# Designing a minibinder against a Ferroplasma HEPN domain protein

The target is a HEPN domain-containing protein from Ferroplasma, possibly a single domain of it. Its binding site spans helices and loops that mix arginines with exposed aromatic and aliphatic side chains.

Target sequence: MPSRPLDWLNQSRRDLEESQDSMKNEKYEWACFAAQQSAEKAVKALYYSLNKEIWSHSISRMLSQLDEFTVNKETIEKSKELDRVYIGSRYPDYYTEGSPYEYYSIEDARRCIAYAKEIFEFCSKNIQA

Starting 68-residue binder: GESREEEFARQLRYAEQQFVLDLDVAATISDDDAEIAALLGPGETLEEFLARQYSKRVRRLEEAFLNQ

This is the structural model for those sequences.
Amino acid sequence: MPSRPLDWLNQSRRDLEESQDSMKNEKYEWACFAAQQSAEKAVKALYYSLNKEIWSHSISRMLSQLDEFTVNKETIEKSKELDRVYIGSRYPDYYTEGSPYEYYSIEDARRCIAYAKEIFEFCSKNIQA
Amino acid sequence: GESREEEFARQLRYAEQQFVLDLDVAATISDDDAEIAALLGPGETLEEFLARQYSKRVRRLEEAFLNQ
Repeated sequence: MPSRPLDWLNQSRRDLEESQDSMKNEKYEWACFAAQQSAEKAVKALYYSLNKEIWSHSISRMLSQLDEFTVNKETIEKSKELDRVYIGSRYPDYYTEGSPYEYYSIEDARRCIAYAKEIFEFCSKNIQA
Repeated sequence: GESREEEFARQLRYAEQQFVLDLDVAATISDDDAEIAALLGPGETLEEFLARQYSKRVRRLEEAFLNQ
């Protein structure tokens, strides 16, 4: 098995750990940001393992273009929530009303972490040595 | 090393690349989400917001290059 998919998956795991640590420290916007990064890296690891190239930050687009699998609609919808988080993470200082932390609750962080775990486990299961 | 002109060109290419990647994500996102709406001016779409940020970045790079 090529080592590159495992390298991406390992970095995904570290981002997921970071999201959980940020949650414990009540940095809910950072928990969401790290969860998004984890899921994105996991999906890219899966693409690499299939010898496919894709340059995108959209998790929902990447998941919906996987012809090798039937990714259920619920997972696609969850990944769209992470896509919105990506945009917020790019422009944390440009909110016209308030600051990023005002838009990310503990419940948002819980959802983002849970969605990232689900996507990570899906990708990890399908990247076999 | 890299000349001033080469550095400027590289910075412009990087800004454009980031804009294209952000547009790719924006194509999958609804403008009515509260966290997205908080970034937008009245009547502005997410794509228009991203284009405005890109234009601001390009202008700042041009000003820095010309004000030596």

The site centers on target Ile87, with Arg61, Arg84 and Arg90 offering positive charge and Tyr91, Tyr94 and Tyr95 forming an aromatic loop. All structures and binding effects here are computed, and none has been tested experimentally.

Each variant is built on the reference, the best design so far. Substitutions are always in the binder.

## p.Thr28His

Thr28 in helix 1 rests against target Arg61 and hydrogen-bonds to target Asp83. Predicted binding strength for this variant is lower than for the starting design. His28 cannot be placed reliably, but its ring may be too bulky to replace the small hydroxyl-bearing side chain.

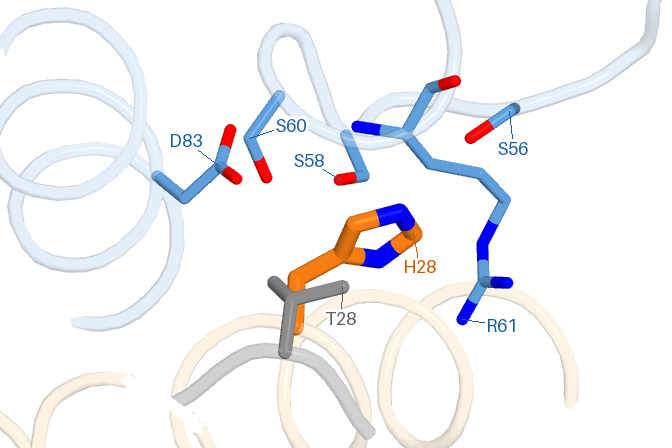
p.Thr28His overlaid on the earlier pose, with the old side chain gray, the new one orange, and target residues including Arg61 and Asp83 blue. In every panel, a dashed line is a polar contact in that particular model; the discussion ignores those that don't recur across predictions.

## p.Gln18Glu

Gln18 in helix 1 only grazes target Arg90. The binder carrying p.Gln18Glu is predicted to outperform the reference and replaces it. Glu18 forms a salt bridge with that arginine, so the gain probably comes from adding a complementary charge at nearly the same size.

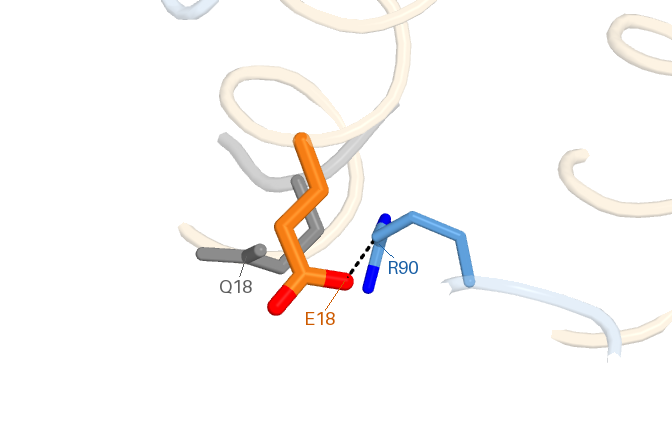
p.Gln18Glu beside target Arg90.

## p.Ile29Val/p.Gln53Met

Loop residue Ile29 lies against target Asp83 and Arg84, and Gln53 in helix 3 against target Tyr91 and Tyr94. When the pair is modeled, the complex is stabilized, and both substitutions are carried forward. The new residues keep the same partners. Methionine may suit the aromatic rings better than a polar amide, but neither substitution is tested alone.

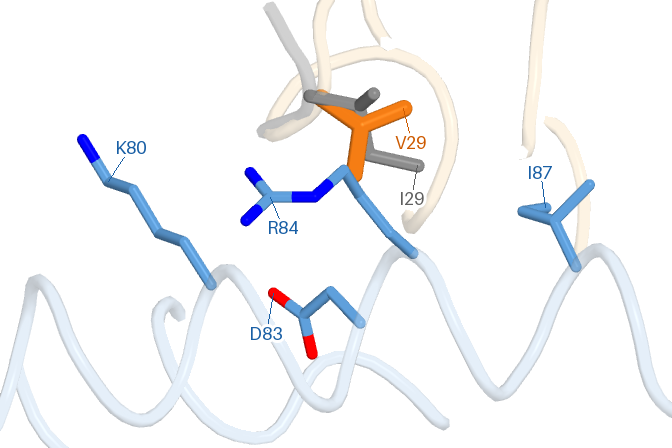
p.Ile29Val with target Asp83, Arg84 and Ile87.

## p.Leu21Val/p.Asp22Gly/p.Glu35Lys/p.Leu39Val

In helix 1, Leu21 touches target Trp55 and His57, while Asp22 hydrogen-bonds to target Tyr86 and Tyr91 and pairs with target Arg90. In helix 2, Glu35 skims target Arg84, Tyr95 and Tyr103, and Leu39 meets target Tyr94 and Tyr95. Together the substitutions greatly weaken predicted binding. No dependable arrangement emerges. Removing the carboxylate, shortening two leucines and placing lysine near an arginine could each contribute.

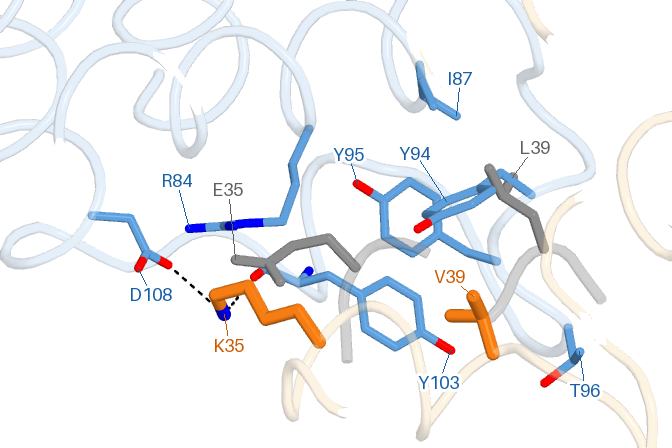
p.Glu35Lys/p.Leu39Val with target Arg84, Tyr94, Tyr95 and Tyr103.

## p.Phe49Val

Phe49 in helix 3 sits against target Tyr91 and Tyr94. Computed binding for the valine variant is weaker than for the reference. Val49 makes no lasting target contact and is probably too short. New packing of binder Asp22 on target Arg90 and binder Leu46 on target Ile87 apparently does not compensate.

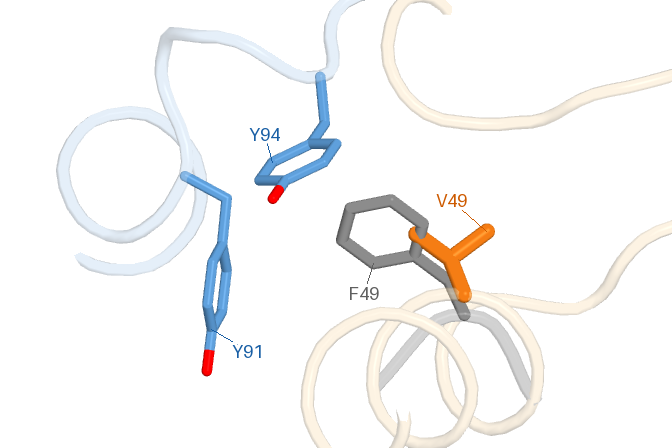
p.Phe49Val with target Tyr91 and Tyr94.

## p.Ala38Gly

Ala38 in helix 2 touches target Tyr95 and Tyr103, and its backbone hydrogen-bonds to target Thr96. The glycine variant roughly matches the reference in predicted binding and is not kept. The backbone bonds survive, and binder Leu39 gains contact with target Tyr91, perhaps offsetting the lost methyl packing.

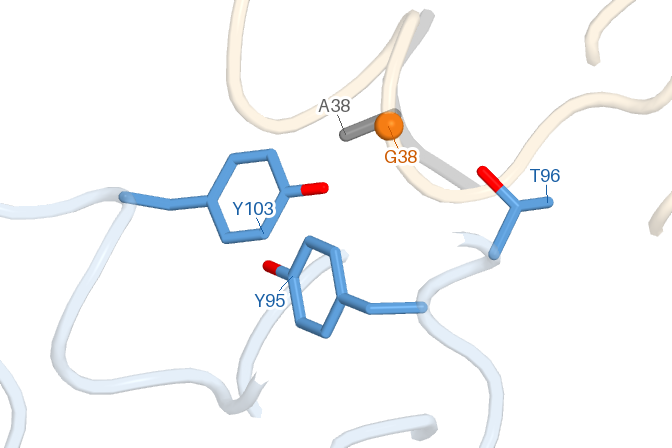
p.Ala38Gly with target Tyr95, Thr96 and Tyr103.

## p.Asp22Ser/p.Asp24Glu

Asp22 engages target Tyr86, Tyr91 and Arg90. Its helix 1 neighbor Asp24 hydrogen-bonds to target Ser56 and forms a salt bridge with target Arg61. Modeling both substitutions destabilizes the complex. Glu24 keeps its salt bridge but loses its hydrogen bonds, while Ser22 retains only the bond to target Tyr86. The missing charge at position 22 is a plausible cause.

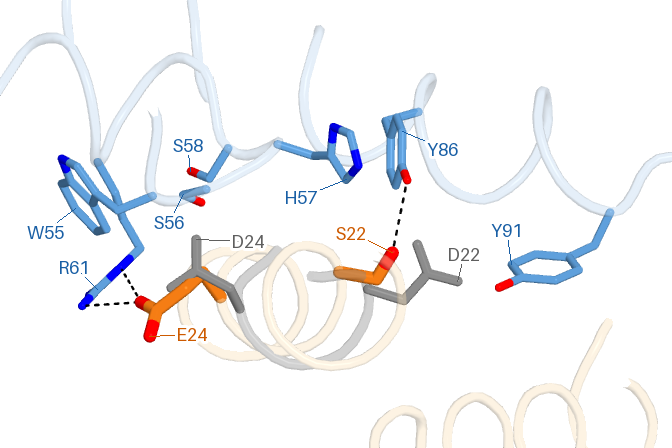
p.Asp22Ser/p.Asp24Glu with target Ser56, Arg61, Tyr86 and Tyr91.

## p.Thr28Arg/p.Val29Asp/p.Asp33Tyr/p.Leu50Phe

Thr28 bonds to target Asp83, and Val29 touches target Asp83 and Arg84. Loop residue Asp33 pairs with the same arginine, and Leu50 in helix 3 meets target Tyr91. This combination sharply weakens predicted binding. The binder's placement is uncertain, so no single substitution can be blamed, though losing a salt bridge and putting an acid beside target Asp83 may both hurt.

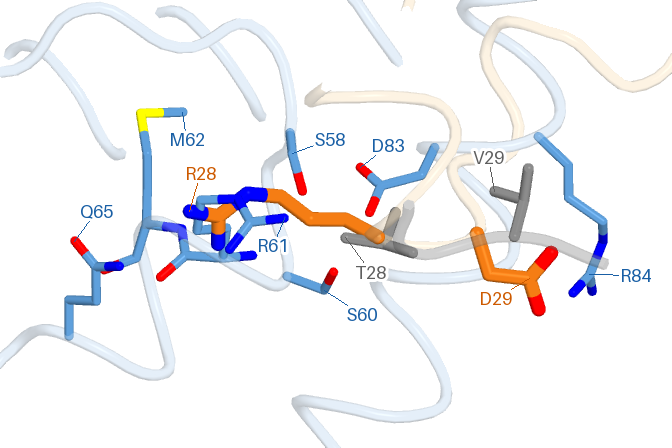
p.Thr28Arg/p.Val29Asp overlaid on the earlier pose, with target Arg61, Asp83 and Arg84.

## p.Phe49Ile

Isoleucine replaces the Phe49 ring that spans target Tyr91 and Tyr94. Predicted binding strength is far lower than for the reference. Ile49 reaches only target Tyr94, and binder Asp24 and Ala38 lose backbone hydrogen bonds to target Arg61 and Thr96, respectively. The ring may therefore help seat the whole binder.

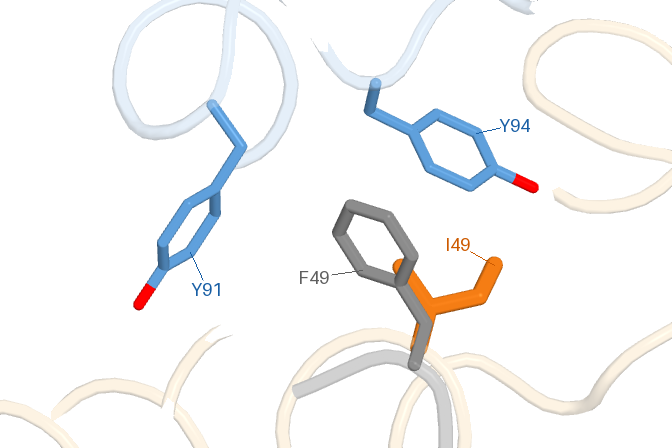
p.Phe49Ile with target Tyr91 and Tyr94.

## p.Val25Asn

Val25 in helix 1 nestles among target His57, Ser58, Asp83, Tyr86 and Ile87. The binder carrying asparagine is expected to underperform the reference by a wide margin. Asn25 touches only target Ile87, and binder Asp22 loses its bond to target Tyr86. This pocket likely cannot repay the cost of stripping water from an amide.

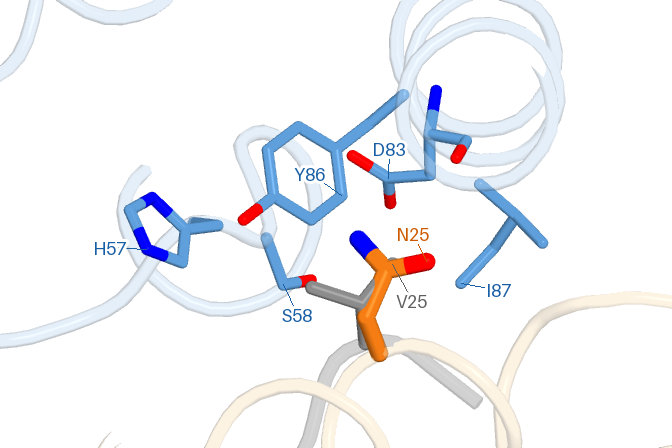
p.Val25Asn with target His57, Ser58, Asp83, Tyr86 and Ile87.

## p.Asp33Glu/p.Phe49Leu

Asp33 forms a salt bridge with target Arg84, and Phe49 contacts target Tyr91 and Tyr94. When these substitutions are modeled, the complex is strongly destabilized. Its geometry is too uncertain to assign contacts. Loss of the ring would fit the earlier results at position 49, although the longer acid may also matter.

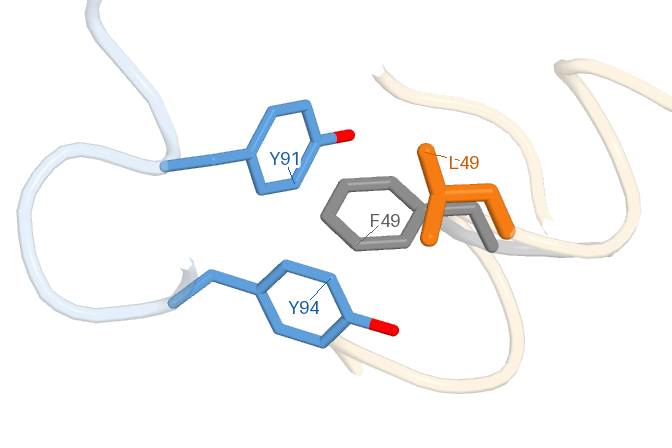
p.Phe49Leu with target Tyr91 and Tyr94.

## p.Glu35Gln

Glu35 makes only glancing contact with target Arg84, Tyr95 and Tyr103. Glutamine here strengthens predicted binding and enters the reference. Gln35 hydrogen-bonds to the backbone of target Tyr103 and lies against target Tyr103 and Tyr104. Unlike a carboxylate, its amide can donate hydrogen bonds, which may explain the better fit.

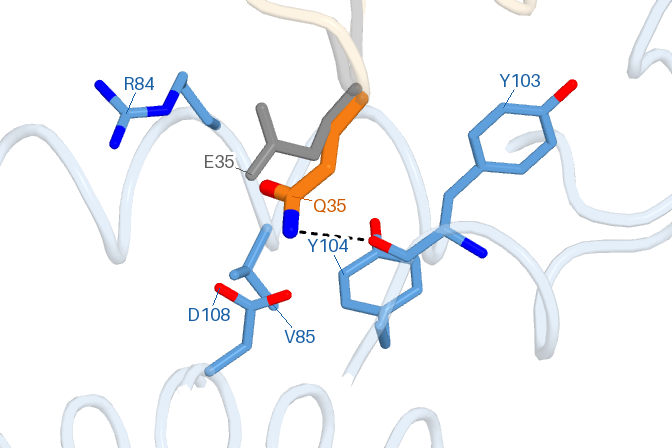
p.Glu35Gln with target Arg84, Tyr103, Tyr104 and Asp108.

## p.Leu46Met

Leu46 in helix 3 just brushes target Ile87. Modeled binding for the methionine variant is weaker than for the reference. Met46 makes fuller contact with that isoleucine, so the contacts do not explain the loss.

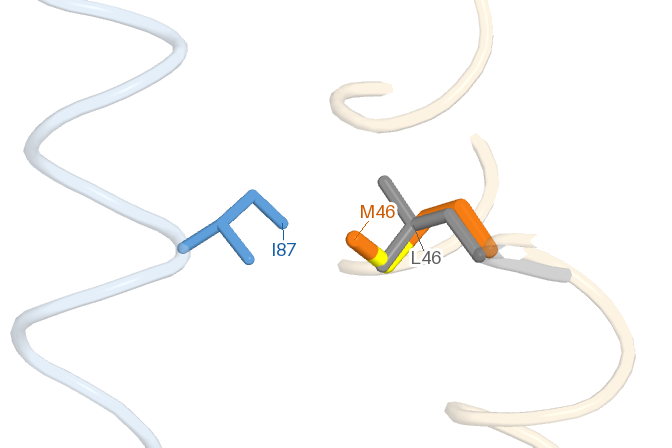
p.Leu46Met beside target Ile87.

## p.Asp24Glu

Asp24, which engages target Ser56 and Arg61, now changes alone. This binder is predicted to bind about as well as the reference, which stays unchanged. Glu24 loses a backbone hydrogen bond but keeps the serine bond and the salt bridge. That tolerance suggests p.Asp22Ser drives the loss in the earlier pair.

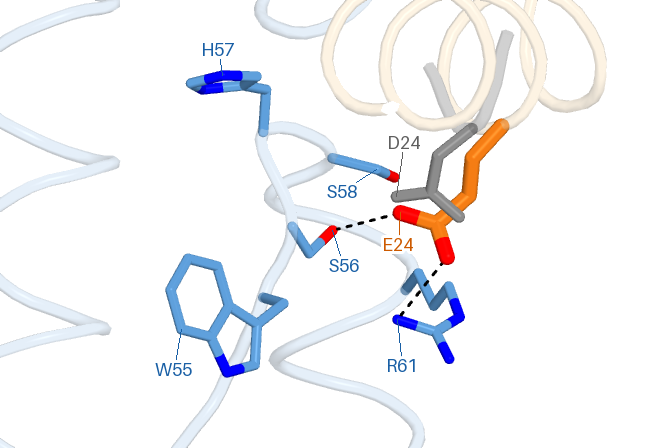
p.Asp24Glu with target Trp55, Ser56 and Arg61.

## p.Leu21Asn/p.Asp22Tyr/p.Asp24Tyr/p.Gln35Arg

Leu21 covers target Trp55 and His57. Binder Asp22 and Asp24 pair with target Arg90 and Arg61, respectively, and binder Gln35 meets target Tyr103 and Tyr104. The substitutions severely weaken computed binding. No reliable binding mode is found. Removing both acids is a likely contributor, but their effect cannot be separated from the rest.

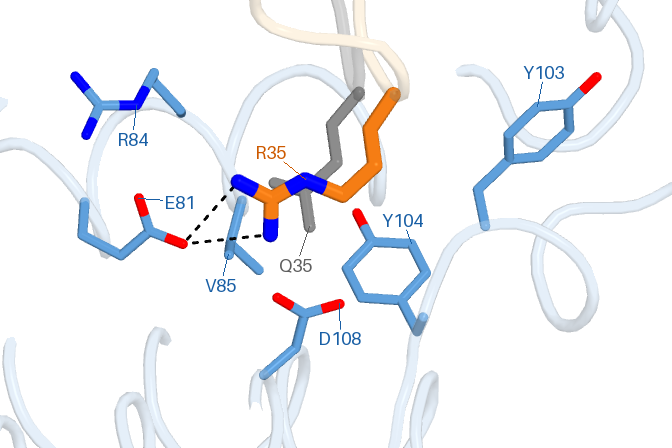
p.Gln35Arg with target Arg84, Tyr103, Tyr104 and Asp108.

## p.Asp24Glu/p.Val29Ile/p.Phe49Tyr/p.Leu50Phe

Asp24 contacts target Ser56 and Arg61, while Val29 touches target Asp83 and Arg84. Phe49 and Leu50 share target Tyr91, and Phe49 also reaches target Tyr94. Predicted binding strength is higher than for the reference, and all four substitutions are kept.

Glu24 keeps its partners, the restored Ile29 lies against target Arg84 and Ile87, and Tyr49 stays on target Tyr91. Phe50 spreads across target Ile87, Arg90 and Tyr91. Elsewhere, binder Glu18 trades its salt bridge for a hydrogen bond to target His57, and binder Asp22 loses its bond to target Tyr91. Broader nonpolar coverage of target Ile87 may underlie the gain, but the credit belongs to the set.

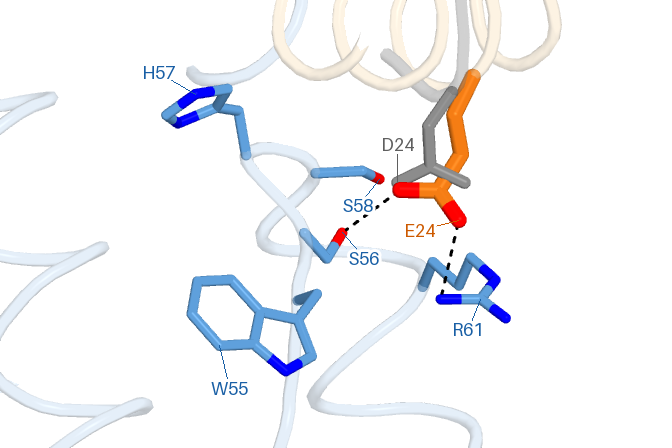
p.Asp24Glu with target Ser56, His57 and Arg61.

## p.Ile29His

Ile29 rests on target Arg84 and Ile87. The binder carrying histidine falls far short of the reference in predicted binding. His29 retains only target Ile87, and binder Thr28 and Ala38 lose hydrogen bonds to target Asp83 and Glu97, respectively, although binder Arg60 picks up target Tyr94. The flat, polar ring seems to shift the binder's seating.

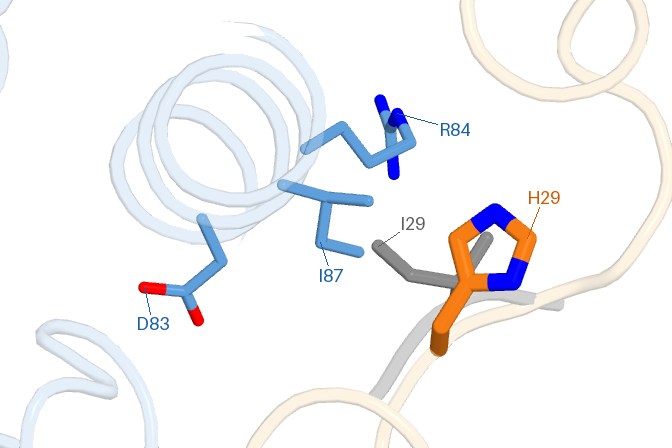
p.Ile29His with target Asp83, Arg84 and Ile87.

## The resulting design

The best design carries p.Gln18Glu/p.Asp24Glu/p.Glu35Gln/p.Phe49Tyr/p.Leu50Phe/p.Gln53Met. It is predicted to bind far better than the start, with a confidently modeled interface.

Final sequence: GESREEEFARQLRYAEQEFVLDLEVAATISDDDAQIAALLGPGETLEEYFARMYSKRVRRLEEAFLNQ

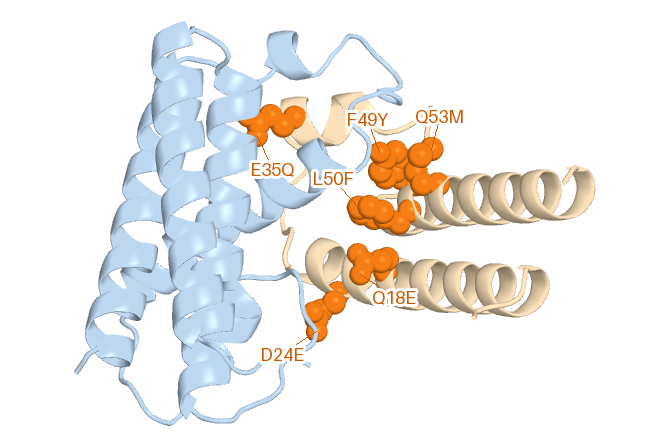
The final complex, with the target pale blue, the binder pale orange and side chains that differ from the start as orange spheres.

## What the target wants from a binder

The predictions favor a nonpolar center, with binder Val25 and an aliphatic residue at 29 beside target Asp83, Arg84 and Ile87. Against target Tyr91 they favor an aromatic ring at 49, accompanied by binder Phe50 and Met53, though these two are supported only in combinations.

Around this center, the models favor acids at binder positions 22, 24 and 33, facing target Arg90, Arg61 and Arg84, respectively. Either acid serves at 24. Glutamate at 18 and a neutral amide at 35, by target Tyr103, each improve predicted binding alone.

The predictions argue against asparagine at 25, histidine at 28 or 29, methionine at 46, aliphatic residues at 49 and, probably, loss of the charge at 22.